# Mutations at the interface of a nanobody and an HPt domain

The starting design is a nanobody (VHH) that sits against a mostly helical surface of its target, an HPt domain-containing protein from a Marinilabiliales bacterium.

Target: MKLINDQSFNESFSYFDKEIVVEIIDIFLNEYEERLSTIKKSIDELDFQNLKFHAHSLKGVVANFSAPKVQDIAKQLENKGTDSINENLHEDFQELDKLVRTMVDEISVLRENYV

Starting binder: EVQLVESGGGLVQPGGSLRLSCAASGFTLIYYVDAWFRQAPGKEREGVSGIDSDEGYTYYADSVKGRFTISSDNAKNTVYLQMNSLRPEDTAVYYCARSPFGFSVGSRRQKPEYWGKGTLVTVSS

This is the structural model for those sequences.
């Protein structure tokens, strides 16, 4: 499954120096596991305010990488945090975790075009 | 060229108000967070307030809640910090910053990639 639209990704970063794009990618590669862990902790604790906040943040960051399916699952978790909905949270998280890790693999390949 | 330019600093009496502005140029990101940081003499730089480009989620340090308001004008690519009820401890250089990442997430803090040069706010009698 291809999550990132390569043309959109390259267009979004077309005005950046390649070194800056690599830095942006590397920051996400260093942070995504902590982002996932924080979202999972919010779900485990039924902390809907933090679920909303951290899902929103991940949705935004992912938008910069042109991965709409990852944005969609992050938005679902944000919405459930907003409305305090305790339904299928762990199932949604499992889907988010899977899609984010797939996107990380795709970003790692795209990174090579900017080195 | 990517630039952030702060303005609006100055000398003000305790209880007074100032409005800081930060004009950004050269950015094409879909999602970003604009933030104000400040650094007082002899202290570490600290986050003051932030606002994201999507739905306008905001953050405030506890020390400024209820007194400071962050806002943005996306058409002008400008972020503002309205500072009311100023106190001497608000004296600092205020920096505008932009990052493609969200607000802090626990143990590893993001550093914004772009910083302005800062604008001095002095609150003194």
């Amino acid at each position: 499954m291809k999550l990132i639209n390569d043309q959109s990704f390259n267009e979004s970063f077309s005005y950046f120096d390649k070194e800056i794009v690599v830095e942006i990618i590397d920051i996400f590669l260093n942070e995504y596991e902590e982002r996932l862990s924080t979202i999972k902790k919010s779900i485990d604790e039924l902390d809907f305010q933090n679920l909303k906040f951290h899902a929103h943040s991940l949705k935004g960051v992912v938008a910069n990488f042109s991965a709409p399916k990852v944005q969609d699952i992050a938005k679902q978790l944000e919405n459930k945090g907003t409305d305090s909905i305790n339904e299928n949270l762990h199932e949604d998280f499992q889907e988010l975790d899977k899609l984010v890790r797939t996107m990380v693999d795709e970003i790692s390949v795209l990174r090579e075009n900017y080195v | 060229e990517v630039q952030l330019v702060e303005s609006g600093g100055g000398l003000v009496q305790p209880g007074g108000s100032l409005r800081l502005s930060c004009a950004a140029s050269g950015f094409t990101l879909i999602y970003y967070v604009d933030a104000w940081f400040r650094q007082a003499p002899g202290k570490e730089r600290e986050g003051v307030s932030g606002i994201d480009s999507d739905e306008g989620y905001t953050y405030y340090a506890d020390s400024v809640k209820g007194r400071f308001t962050i806002s943005s004008d996306n058409a002008k690519n400008t972020v503002y910090l309205q500072m009311n009820s100023l106190r001497p401890e608000d004296t600092a250089v205020y920096y505008c910053a932009r990052s493609p990442f969200g607000f802090s997430v626990g143990s590893r803090r993001q550093k914004p990639e772009y910083w302005g040069k800062g604008t001095l706010v002095t609150v003194s009698s």

Numbering is sequential along each chain and follows no antibody scheme. All structures and changes in binding are computed, not measured.

The binder's CDR1 lies against the target's Ser12, Tyr15, Phe16 and the stretch from Gly60 to Asn64. CDR2 gathers around target His56 and forms salt bridges with Lys59. CDR3 meets a hydrophobic patch made of target Ile24, Ile27, Phe28 and Val61, and also reaches Phe53. Each round mutates the current lead, initially this design.

## Round 1: F103L

With F103L, the binder is predicted to be about on par with the current lead, which is retained. Phe103 packs against target Phe53, whereas leucine finds no lasting partner, and some CDR1 and CDR2 contacts also lapse. The aromatic pairing appears dispensable.

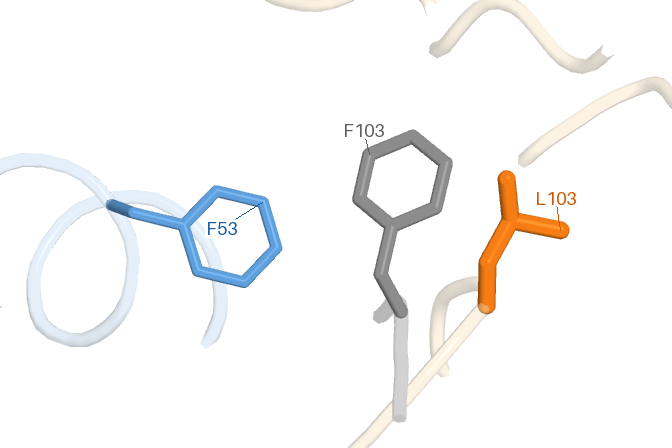
F103L beside target Phe53, with the old side chain in gray, the new one in orange and target residues in blue. These views use one predicted model apiece and draw its polar contacts as dashes; the discussion ignores those that don't recur across predictions.

## Round 2: Y31N

Y31N against the current lead gives a large predicted advantage to the lead. Tyr31 covers target Gly60 and Val61, and its backbone hydrogen-bonds to Asn64. The asparagine variant cannot be placed reliably on the target. Glycine leaves a helix surface open, and a small polar side chain probably covers it poorly.

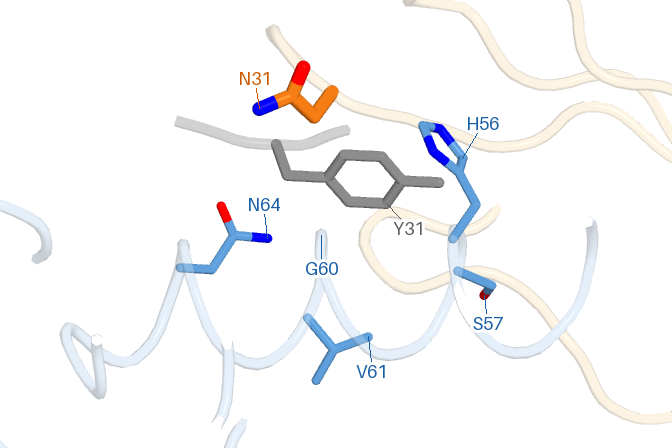
Y31N with target His56, Ser57, Gly60, Val61 and Asn64.

## Round 3: Y57S

Y57S makes the binder less sticky in the model and is dropped. Tyr57 rests on target Lys52, Phe53 and His56 and hydrogen-bonds to Glu78, while serine only grazes His56. It keeps a hydroxyl but apparently lacks the reach and surface of the ring.

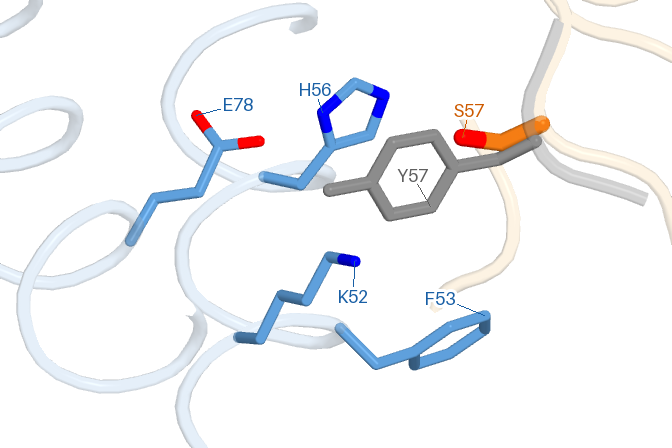
Y57S with target Lys52, Phe53, His56 and Glu78.

## Round 4: P100L

The P100L variant is predicted to bind more tightly and becomes the current lead. Leucine packs on target Ile24, as proline does, and the gains lie nearby. Binder Phe101 adds target Glu31 and Phe65, and binder Val105 meets Glu34, although binder Asp52 stops packing on His56. Removing proline's backbone constraint may let CDR3 settle more closely.

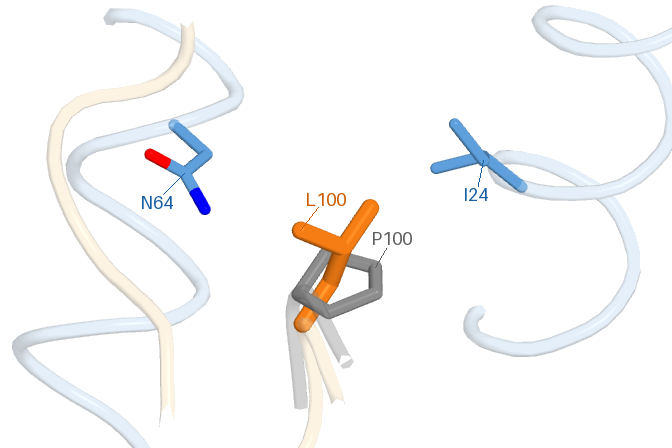
P100L with target Ile24 and Asn64.

## Round 5: E55Q and G106V

Predicted affinity goes down with E55Q and G106V, so neither is kept. Glu55 packs on target His56 and pairs with Lys59, though it lies near the like-charged Glu78. Neutral glutamine holds no steady contact, nor does the valine replacing the lightly touching Gly106. Binder Val105 also loses target Glu34 and Arg35. Either the lost charge or a disturbed CDR3 could be responsible.

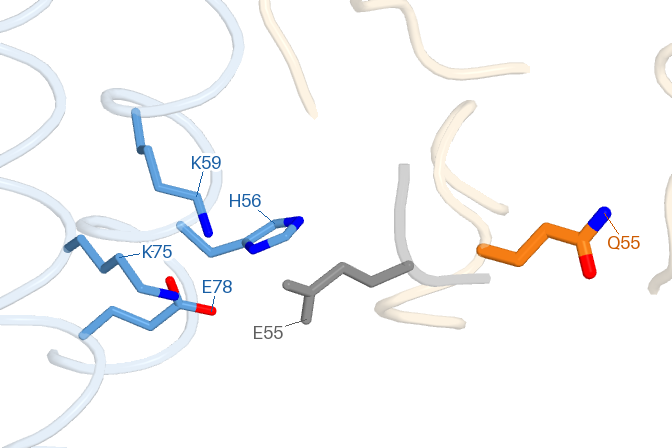
E55Q with target His56, Lys59, Lys75 and Glu78.

## Round 6: T28S and Y31G

The computed effect of T28S with Y31G is to reduce binding sharply, and the lead stands. Thr28 normally hydrogen-bonds to the backbone of target Ser12 and packs on Tyr15, but this variant has no dependable pose. Given round 2, loss of the Tyr31 ring is a plausible cause, though it is not isolated here.

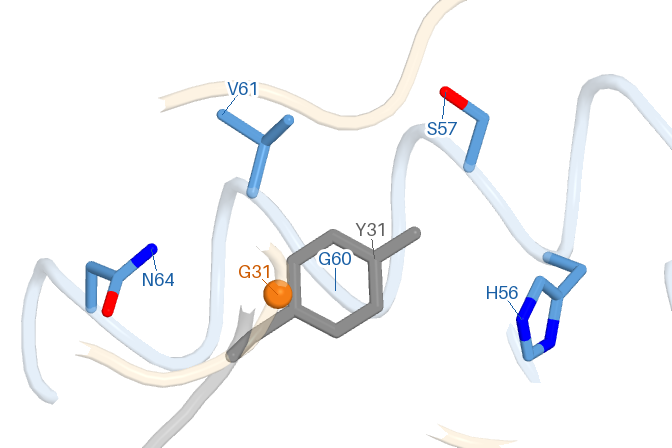
Y31G with target His56, Ser57, Gly60, Val61 and Asn64.

## Round 7: T28S and S104P

T28S with S104P is predicted to give a poorer binder than the current lead and is set aside. Ser28 still packs on target Tyr15 but loses the hydrogen bond to Ser12. Pro104 gives up serine's faint contact with target Phe53 and may constrain the loop. Either mutation could carry the cost.

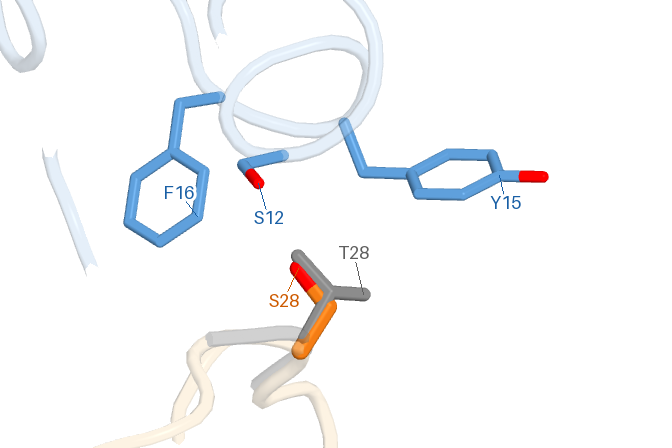
T28S with target Ser12, Tyr15 and Phe16.

## Round 8: Y31W and S104Y

Y31W with S104Y has the predicted advantage over the current lead, and both are carried forward. Trp31 keeps tyrosine's contacts with target Gly60, Val61 and Asn64 and extends to Ser57. Tyr104, like serine, only brushes target Phe53. The broader indole ring is an attractive explanation, but neither mutation is tested alone.

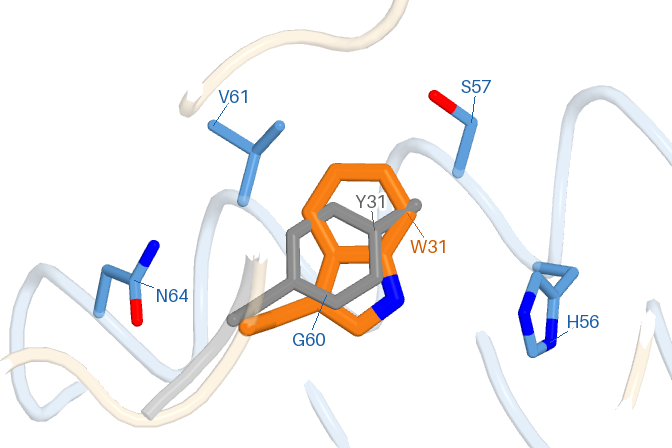
Y31W with target His56, Ser57, Gly60, Val61 and Asn64.

## Round 9: Q110E

Q110E leaves the binder less sticky by prediction and is not adopted. Gln110 skims target Glu31 and Arg35, whereas glutamate engages neither. Binder Phe101 loses target Glu31, and Val105 loses Glu34. Despite the nearby arginine, these acidic target residues may repel an added negative charge.

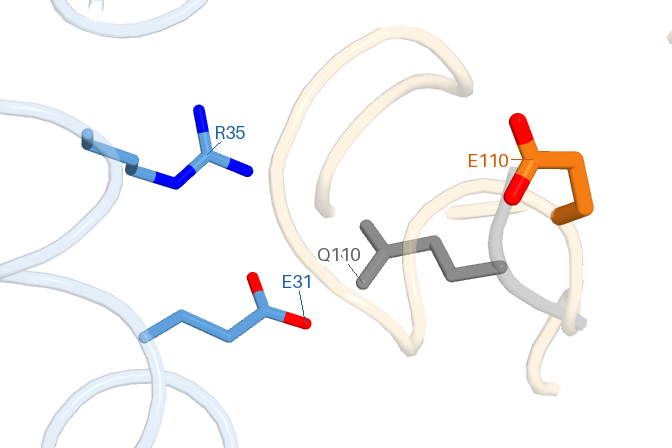
Q110E with target Glu31 and Arg35.

## Round 10: G106P and R108S

The variant with G106P and R108S is expected to bind far less tightly than the current lead, which stays. Serine removes the salt bridge from Arg108 to target Glu34. Pro106 grazes Glu34 in place of glycine's light contacts with Thr38 and His54, and binder Val105 loses Glu34. Both charge loss and loop stiffening may contribute.

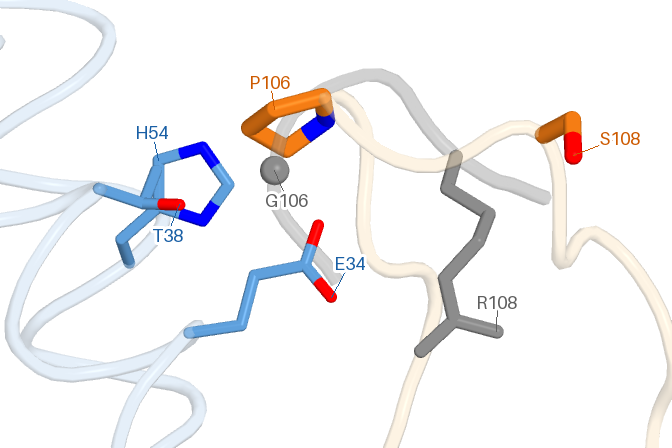
G106P and R108S with target Glu34, Thr38 and His54.

## Round 11: V105A

Predicted affinity falls steeply with V105A, and valine is retained. Val105 packs against target Glu31, Glu34 and Arg35, probably on the aliphatic parts of their side chains. Alanine appears too short to do so. Binder Phe101 also loses Glu31, and Tyr57 loses Phe53 and a hydrogen bond to the Lys52 backbone, suggesting that valine helps seat the wider interface.

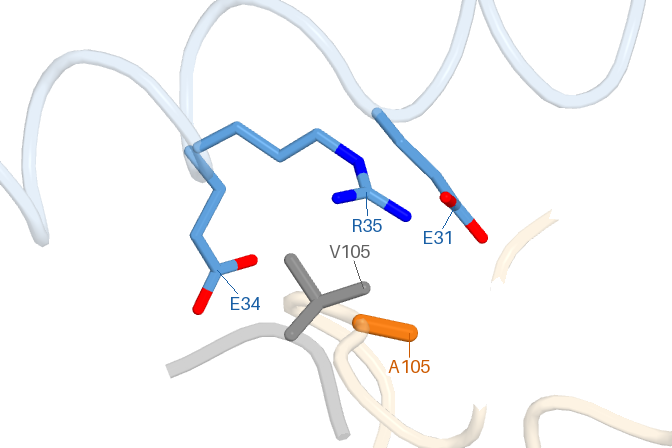
V105A with target Glu31, Glu34 and Arg35.

## Round 12: F101H

The modelled effect of F101H is a large loss of binding, so the lead is unchanged. Phe101 contacts target Ile24, Ile27, Phe28, Glu31, Val61 and Phe65. Histidine keeps only Ile27 and the backbone hydrogen bond to Arg35. A smaller, polar ring seems ill suited to this largely hydrophobic pocket.

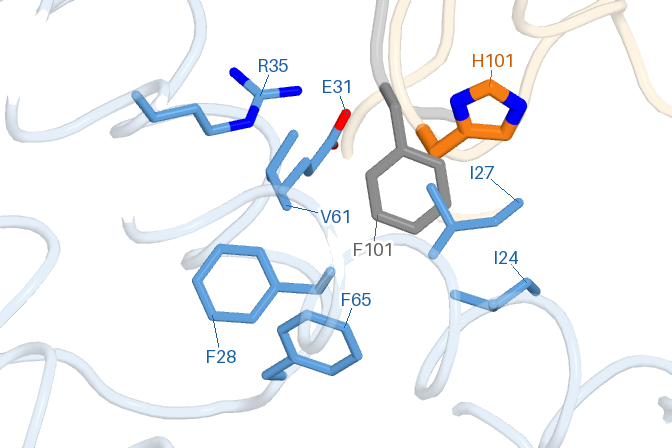
F101H with target Ile24, Ile27, Phe28, Glu31, Arg35, Val61 and Phe65.

## Round 13: L29Y and E113H

L29Y with E113H is predicted to give a far poorer binder and is discarded. In the lead, Leu29 nestles among target Ser12, Phe13, Phe16 and Asn64, and Glu113 rests on Ile27. Tyrosine might crowd the leucine site, but the variant's pose is too uncertain to assign a cause.

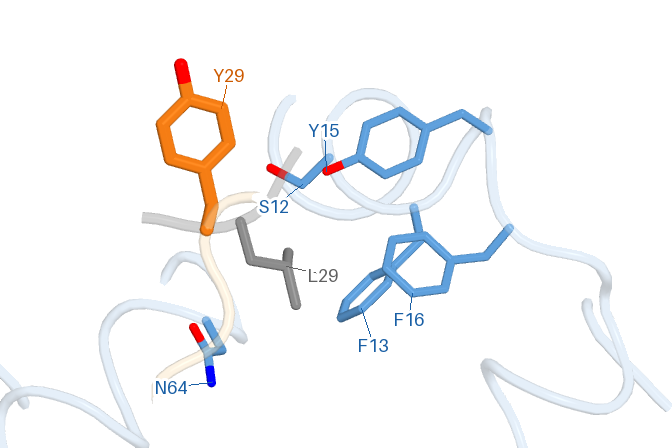
L29Y with target Ser12, Phe13, Tyr15, Phe16 and Asn64.

## Round 14: W31F and F101L

Against W31F with F101L, the current lead holds a wide predicted advantage and remains in place. Phe31 keeps target Gly60 and Asn64 but loses Ser57 and Val61. Leu101 keeps Ile24, Ile27, Val61 and Arg35 but loses Phe28, Glu31 and Phe65. Both replacements are hydrophobic yet smaller, suggesting that size matters at one or both sites.

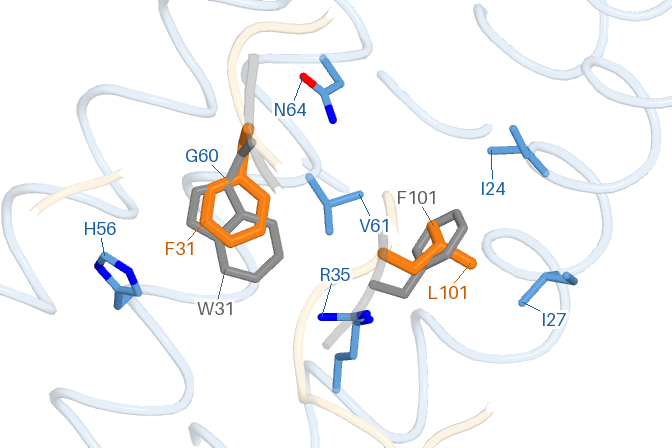
F101L and W31F with target Ile24, Ile27, Arg35, His56, Gly60, Val61 and Asn64.

## Round 15: G106S and R108L

G106S with R108L renders the binder much less sticky in the model, and neither is kept. Leu108 packs on target Glu31 but cannot form arginine's salt bridge with Glu34, which Ser106 merely brushes. As in round 10, the result suggests that the bridge matters, but again Gly106 changes too.

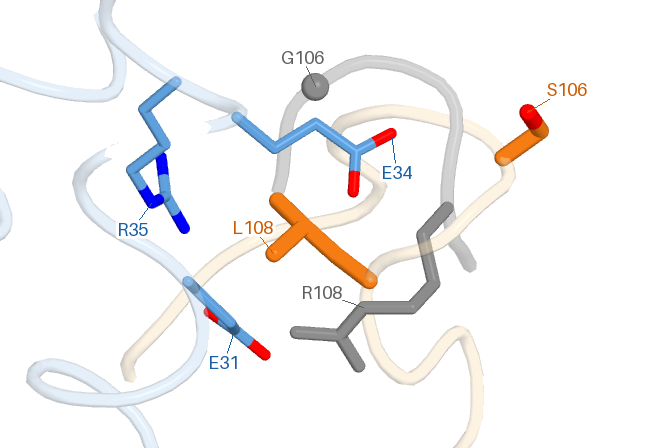
R108L and G106S with target Glu31, Glu34 and Arg35, with the old binder laid onto the new pose.

## Round 16: D54S

The D54S variant is expected to bind less tightly than the current lead and is dropped. Asp54 makes only glancing contact with target His56 and Lys59, and serine makes no stable contact. Binder Glu55 pairs with Lys59 but also approaches target Glu78, while binder Tyr57 loses its hydrogen bond to Lys52. Aspartate may help through charge or loop positioning.

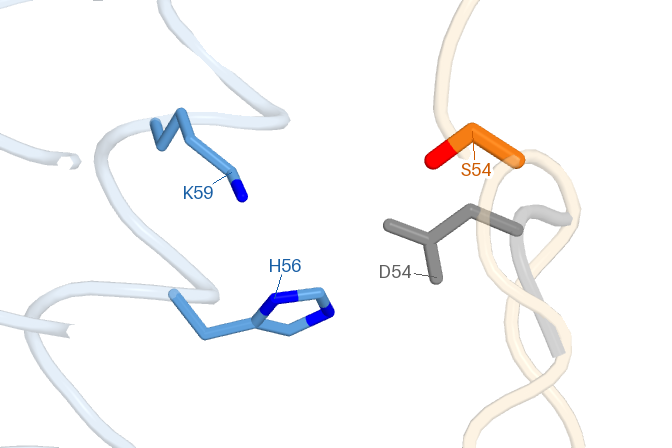
D54S with target His56 and Lys59.

## Round 17: G106R

Predicted affinity declines with G106R, so glycine stays. Arginine trades faint contacts with target Thr38 and His54 for a faint one with Glu34, without forming a salt bridge. Binder Phe101 loses target Glu31, although binder Asp54 pairs with Lys59. Every variant replacing Gly106 fares worse, consistent with a loop that needs its flexibility or small size, but only this round isolates the position.

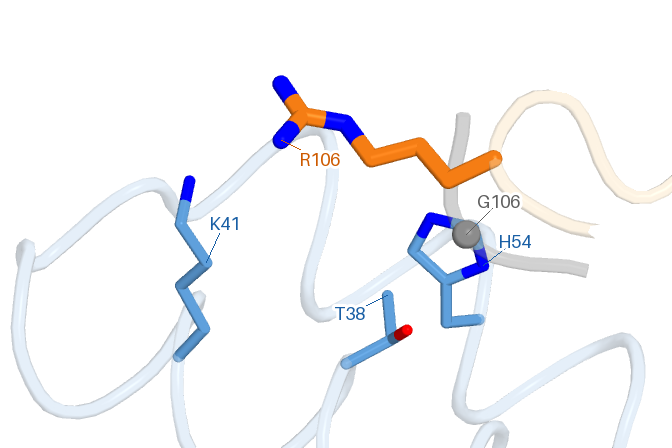
G106R with target Thr38, Lys41 and His54.

## The final design

The best design is the lead from round 8, carrying Y31W, P100L and S104Y. It is predicted to bind far better than the starting design, and its interface is modelled with confidence.

Final binder: EVQLVESGGGLVQPGGSLRLSCAASGFTLIWYVDAWFRQAPGKEREGVSGIDSDEGYTYYADSVKGRFTISSDNAKNTVYLQMNSLRPEDTAVYYCARSLFGFYVGSRRQKPEYWGKGTLVTVSS

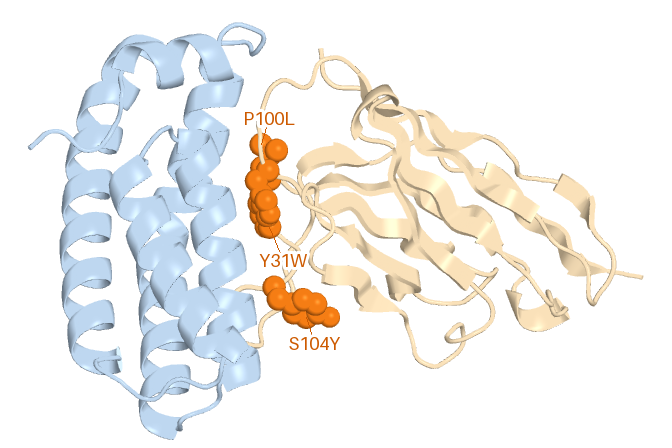
The whole final complex, with the target in pale blue, the binder in pale orange and side chains that differ from the start as orange spheres.

## What the target wants from a binder

The predictions favor large aromatic side chains at the main binder anchors. Phe101 fills the target pocket around Ile24, Phe28, Val61 and Phe65, Trp31 covers Ser57, Gly60 and Val61, and Tyr57 lies across Lys52, Phe53 and His56. Around them, the predictions favor leucine over proline at binder position 100, against target Ile24, and valine over alanine at 105, against Glu31, Glu34 and Arg35.

Binder Asp54 near target Lys59 and a glycine at 106 are also preferred. Support for Thr28, Leu29, Glu55 and the salt bridge from Arg108 to target Glu34 is less direct, since it comes from paired mutations. Binder position 103 tolerates leucine, and the contribution of Tyr104 is unresolved.

The predictions disfavor smaller or more polar residues at the anchors, a shorter side chain at 105, replacement of Gly106, and a negative charge at 110, near target Glu31.